# Designing a minibinder for a sea anemone caspase recruitment domain-containing protein

The target was a caspase recruitment domain-containing protein from Nematostella vectensis.

Target sequence: MDRVLPDIVEDVIPGDMMPYLPCLTDDDKEQILCEEENRGSRRAAYLLVDRLKRRRNGMFDFIRALSKTGCHHVVARIDEEIQKQNYRQPQP

Starting minibinder: GEEAEEELEELLEELEELLEELAEDEEDDEELDMRVIMLYARLITFGARHGGGGSEIFRYYRRQLRYFEDFVQRRSERLERRREEEERAQ

All structures and binding effects here were predictions drawn from computer models, not measurements.

## The central helix and the loop before it

We began with p.Asp28Glu, p.Asp29Tyr and p.Ala41Arg. The binder's Asp28 had formed a salt bridge with target Arg56, Asp29 had no lasting partner, and Ala41 lay against target Asp79. The predicted effect was strongly negative. No reliable binding arrangement emerged, perhaps because arginine was too large for position 41, despite the acid nearby.

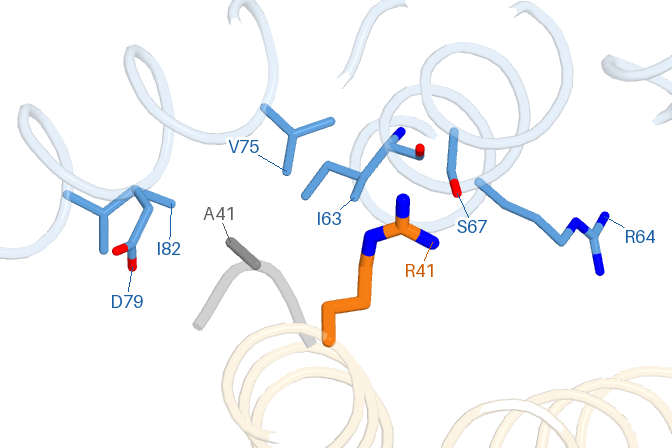
The mutation p.Ala41Arg, overlaid on the earlier pose, with the old side chain gray, the new one orange, and target residues including Ile63, Asp79 and Ile82 blue. Throughout, dashed lines are the polar contacts of just the one model drawn; the text counts only contacts that most of the models share.

Next came p.Asp33Gln, p.Ala41His and p.Phe68Tyr, replacing another salt-bridge partner of target Arg56, the alanine beside target Asp79, and a ring touching target Phe60. This variant was a far poorer predicted binder. Again its placement was uncertain; crowding at 41, the lost charge or the added hydroxyl could each have contributed.

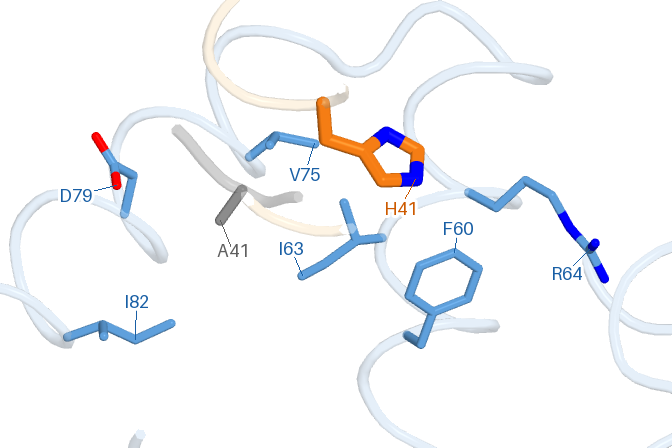
An overlay of p.Ala41His on the earlier pose, near target Ile63, Val75 and Asp79.

We then combined p.Tyr40Gln, p.Thr45Tyr and p.Phe68Met. Tyr40 had covered the target's Phe60, Ile63 and Arg64, Thr45 its Ala76, and Phe68 its Phe60. The modelled interface deteriorated. The binder shifted, Tyr45 met target His72, and neither Gln40 nor Met68 held a contact, suggesting that the two original rings had helped set the pose.

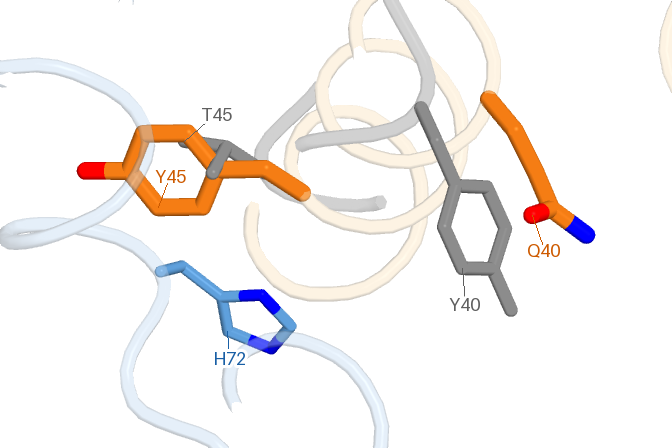
The mutations p.Thr45Tyr and p.Tyr40Gln with target His72, the old binder overlaid on the new pose.

With p.Ala48Ile and p.Val72Phe, we enlarged residues touching target His72 and Phe60, respectively. The pair was computed to be unfavorable. Both contacts survived, and the binder's Phe72 and Ser76 pressed against target Asn57, so the contacts did not explain the decline.

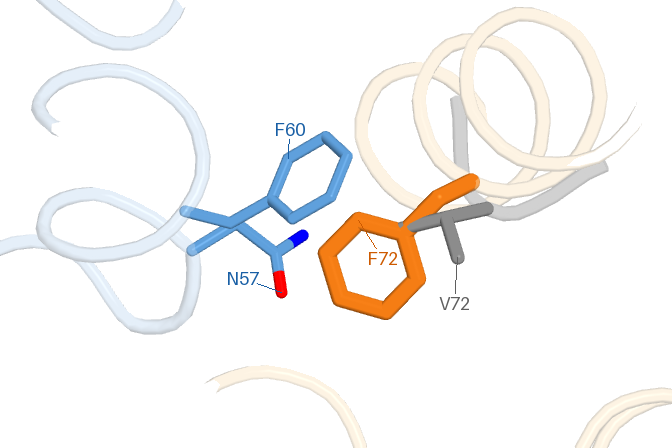
The mutation p.Val72Phe beside target Asn57 and Phe60.

The mutations p.Ile44Thr and p.Phe68Leu replaced the isoleucine resting on target Ser67 and Val75 and the ring on target Phe60. They were predicted to impair binding. Leu68 still reached Phe60, and binder Leu79 gained target Arg56, but Thr44 kept only Ser67. Losing nonpolar contact with Val75 was a plausible cost.

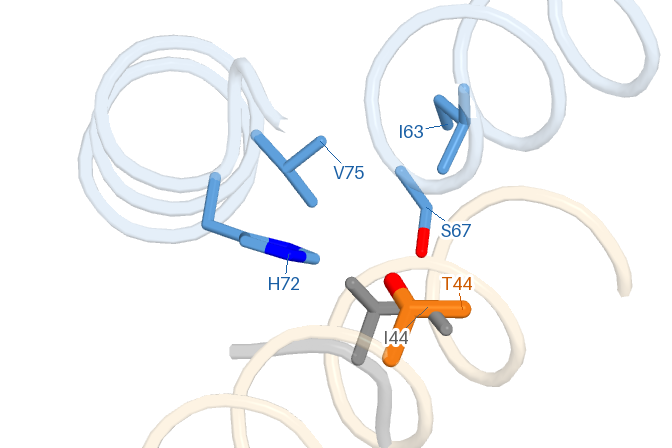
The mutation p.Ile44Thr near target Ser67 and Val75.

We paired p.Ala41Leu, beside target Asp79, with p.Glu69Gln, where the glutamate had only grazed target Phe60 and Arg64. The predicted effect was negative. Leu41 added target Ile63 and Ile78, Gln69 settled against Phe60, and binder Ser76 leaned on target Asn57, but binder Thr45 lost target Ala76. Leucine may have wedged the neighboring helical turn away.

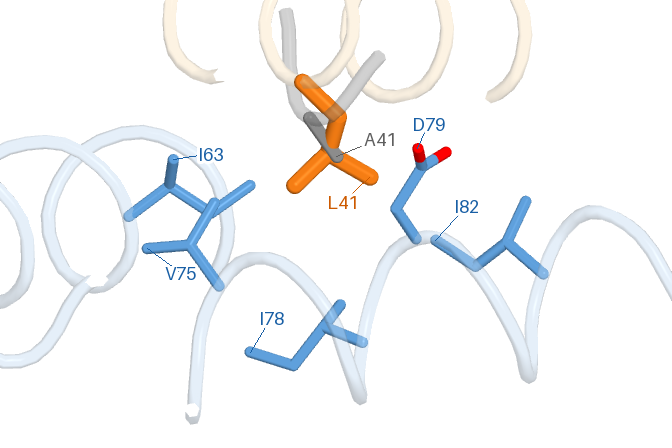
The mutation p.Ala41Leu among target Ile63, Ile78 and Asp79.

Another variant carried p.Ile44Ala, p.Ala48Glu and p.Ser76Gln. The old residues had touched target Ser67 and Val75, touched target His72, and hydrogen-bonded to target Asn57, respectively. The modelled interface deteriorated sharply. Glu48 hydrogen-bonded to His72, Gln76 lay along target Arg56 and Asn57, and binder Glu69 engaged target Arg64 and Lys68. However, Ala44 scarcely reached its partners and binder Phe68 left target Phe60. The polar gains probably could not replace that hydrophobic packing.

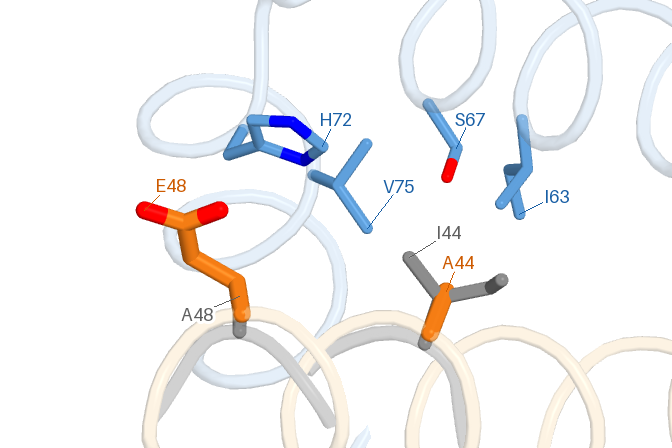
The mutations p.Ile44Ala and p.Ala48Glu near target Ser67, His72 and Val75.

## Around the target's Arg56 and Met59

We then tried p.Asp28Glu, p.Ile37Thr and p.Glu80Asp. Asp28 had paired with target Arg56, Ile37 had touched target Met59, and Glu80 had no persistent contact. This variant was a better predicted binder and became the working design, carrying all three mutations forward. Thr37 kept Met59, though binder Met38 lost target Asn86. Glu28 and Asp80 both formed salt bridges with Arg56, while Glu28 and binder Leu79 also lay against its side chain. Enclosing that arginine may have helped, but no mutation was tested alone.

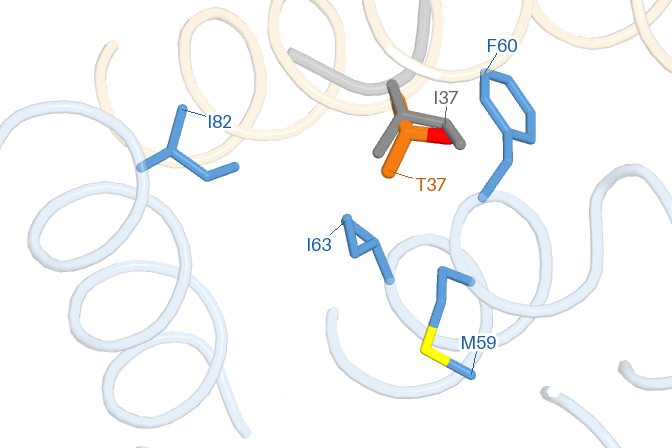
The mutation p.Ile37Thr near target Met59, Phe60 and Ile63.

## The face along the target's helices

On this new background, p.Tyr40Phe and p.Ile44Phe altered the residues covering target Phe60, Ile63 and Arg64, and target Ser67 and Val75. The pair was computed to be highly unfavorable. No dependable pose was found. A ring at 44 may not have fitted, although the missing tyrosine hydroxyl could also have mattered.

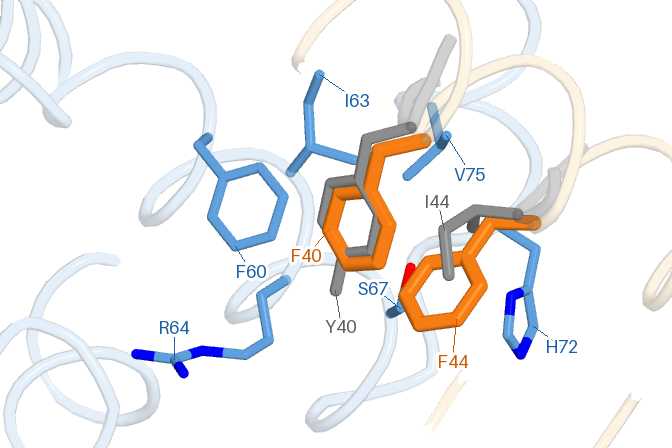
The mutations p.Tyr40Phe and p.Ile44Phe with target Phe60, Arg64, Ser67 and Val75.

The mutations p.Met38Glu, p.Ile44Val and p.Ala48Val changed the partners of target Ile82, of Ser67 and Val75, and of His72, respectively. The predicted effect was neutral, and we kept the working design. Only Ser67 dropped out. Valine has threonine's shape but is nonpolar, and here it retained Val75, which seemed the more important partner.

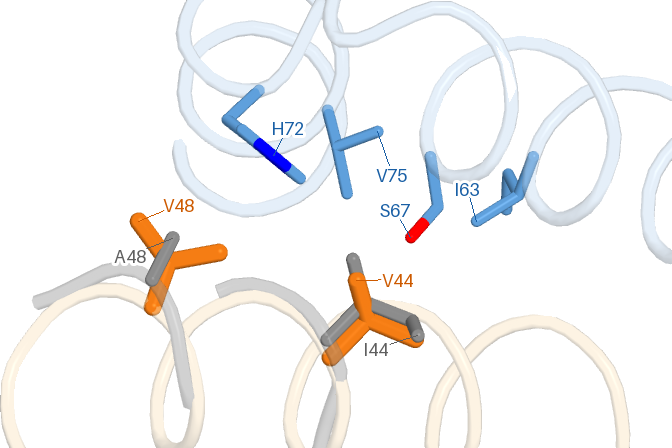
The mutations p.Ile44Val and p.Ala48Val beside target Ser67, His72 and Val75.

Next were p.Ala41Val, against target Asp79, and p.Arg83Lys, where the arginine had sat near the like-charged target Arg56. The modelled interface was about as good as before, and neither was kept. Val41 added target Ile63, Ile78 and Ile82, while Lys83 only brushed Arg56. A compact branched residue apparently fitted at 41.

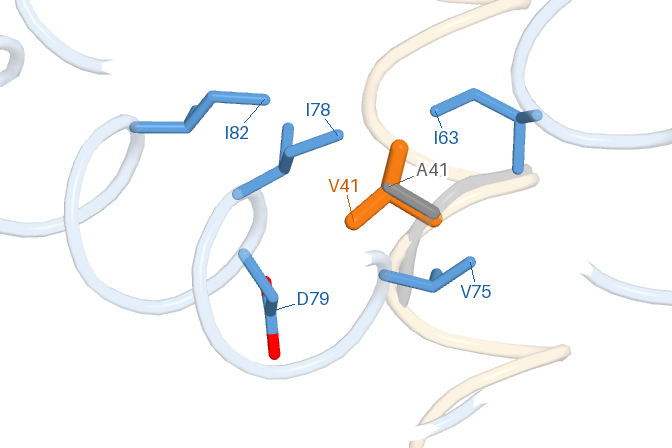
The mutation p.Ala41Val among target Ile63, Ile78, Asp79 and Ile82.

We combined p.Glu10Gln, away from the interface, with p.Tyr40Leu and p.Thr45Lys. Tyr40 had spanned target Phe60, Ile63 and Arg64, and Thr45 now touched target Ala76 and Asp79. The variant was a poorer predicted binder. Lys45 kept Ala76 and formed a salt bridge with Asp79, and binder Ile44 gained Ile63, but Leu40 fell short of Arg64. Tyrosine's broader coverage was probably missed.

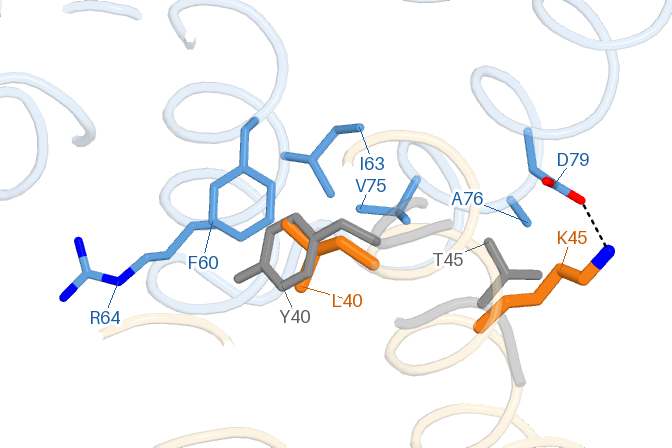
The mutations p.Tyr40Leu and p.Thr45Lys near target Phe60, Arg64, Ala76 and Asp79.

Then came p.Thr37Leu, p.Ile44Phe and p.Ser76Asp. Thr37 had contacted target Met59, Ile44 target Ser67 and Val75, and Ser76 had hydrogen-bonded to target Asn57 and the Arg56 backbone. These mutations were predicted to impair binding severely. The model could not place the binder convincingly, as with the earlier Phe44 variant, strengthening the suspicion that this ring was too bulky.

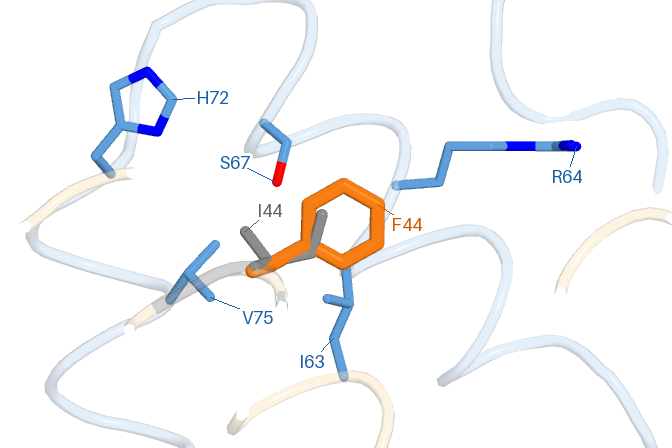
The mutation p.Ile44Phe near target Ile63, Ser67 and Val75.

## The charged rim and the site beside the target's Asp79

The mutations p.Glu28Gln, p.Ala41Asn and p.Gln73Glu replaced a salt-bridge partner of target Arg56, the neighbor of target Asp79, and a residue skimming target Asp61 and Arg64. Predicted binding hardly changed, so the working design stayed. Gln28 hydrogen-bonded to Arg56, Asn41 touched Asp79 and target Ile63, and Glu73 remained marginal. The charge at 28 seemed dispensable.

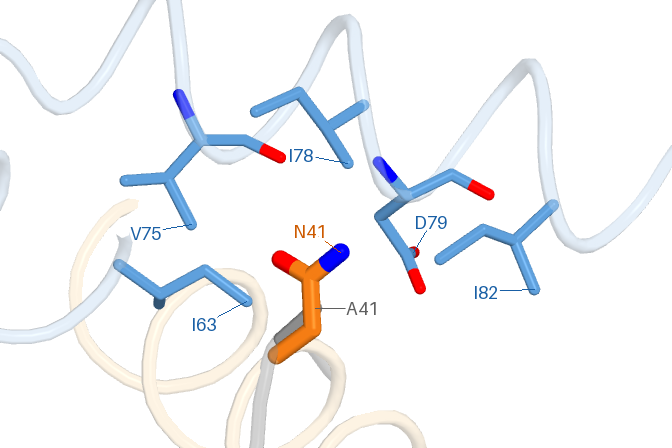
The mutation p.Ala41Asn near target Ile63 and Asp79.

Another variant joined p.Glu10Gln, p.Glu28Asp and p.Glu69Lys. Glu10 had no target partner, Glu28 had paired with target Arg56, and Glu69 had rested on target Arg64. The predicted effect was strongly negative. Asp28 kept the salt bridge with less packing, and Lys69 still touched Arg64. Repulsion between those two positive side chains was the likeliest explanation.

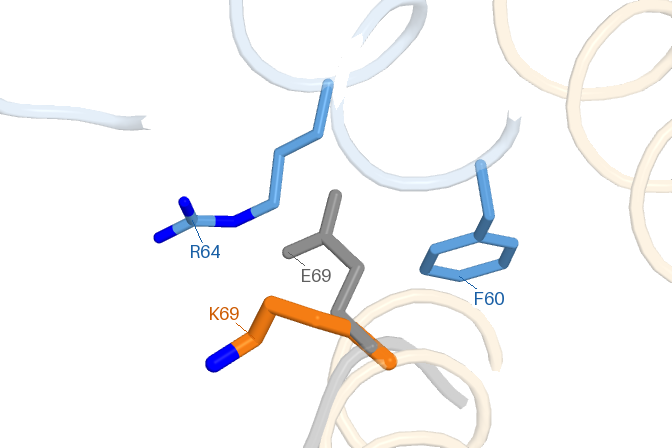
The mutation p.Glu69Lys beside target Phe60 and Arg64.

We next tried p.Glu10Arg, outside the interface, with p.Ala41Thr, against target Asp79. The modelled interface improved, and both mutations entered the working design. Arg10 made no lasting contact, while Thr41 touched target Ile78, Asp79 and Ile82. Threonine's methyl and hydroxyl may have suited this partly nonpolar, partly acidic site better than valine had, though an indirect effect of Arg10 remained possible.

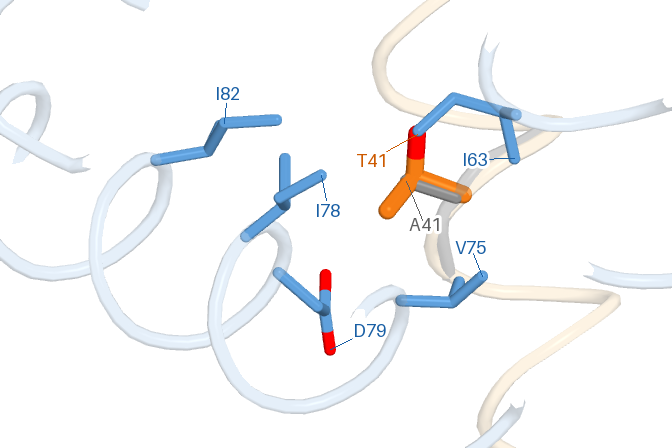
The mutation p.Ala41Thr among target Ile78, Asp79 and Ile82.

From there, p.Thr45Val, p.Phe68Trp and p.Arg74Glu changed the neighbor of target Ala76 and Asp79, the ring on target Phe60, and a residue with no steady partner. The combination was computed to be unfavorable. Val45 added target Val75, and binder Thr41 traded target Ile78 for Ile63, but Trp68 hardly met Phe60. The larger ring perhaps could not sit as phenylalanine had.

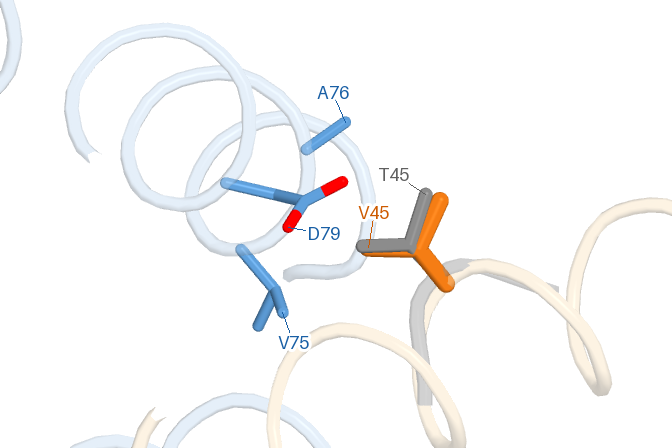
The mutation p.Thr45Val beside target Val75, Ala76 and Asp79.

The mutations p.Glu9Ala and p.Tyr60Ala replaced binder residues without lasting target contacts, while p.Glu28Pro replaced a salt-bridge partner of target Arg56. The predicted effect was neutral, and none was retained. Neither alanine engaged the target, and Pro28 only grazed Arg56, again suggesting that this bridge was optional, perhaps because binder Asp80 supplied another.

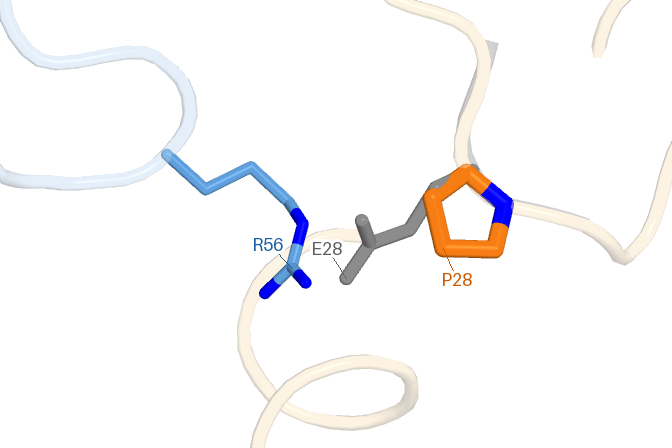
The mutation p.Glu28Pro near target Arg56.

## The interface as a whole

The best design carried p.Glu10Arg, p.Asp28Glu, p.Ile37Thr, p.Ala41Thr and p.Glu80Asp. It was a better predicted binder than the starting design, and its interface was modelled with confidence.

Final sequence: GEEAEEELERLLEELEELLEELAEDEEEDEELDMRVTMLYTRLITFGARHGGGGSEIFRYYRRQLRYFEDFVQRRSERLDRRREEEERAQ

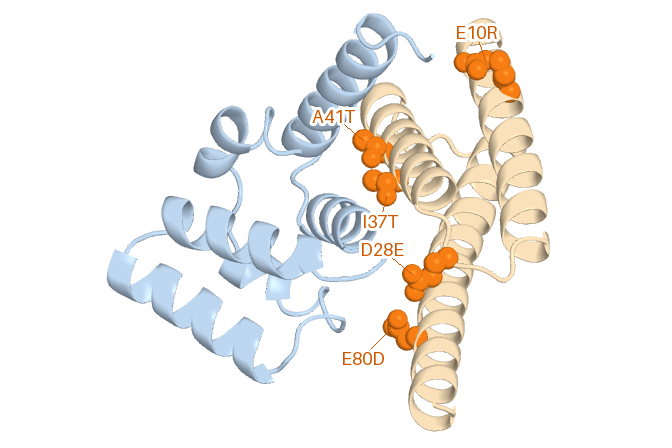
The final complex, with the target pale blue, the binder pale orange, and side chains differing from the start as orange spheres.

Because mutations came in groups, the lessons for single positions were inferences. The predictions favored a hydrophobic cluster around target Phe60, built from binder Val36, Tyr40, Phe68 and Val72, with Tyr40 extending to target Ile63 and Arg64. Every variant replacing Tyr40 or Phe68 fared worse.

Along the binder's second helix, they favored modest side chains: threonine at 37 against target Met59, at 41 against target Ile78, Asp79 and Ile82, and at 45 against target Ala76 and Asp79. Position 44 suited isoleucine or valine on target Val75, and 48 suited alanine or valine beside target His72. At the rim, the favored design placed Glu28 and especially Asp80 by target Arg56, Arg42 by target Asp79, and Glu69 by target Arg64.

The predictions argued against large residues at 41, aromatic, polar or tiny ones at 44, a positive charge facing target Arg64, and extra polar contacts gained at the expense of hydrophobic packing.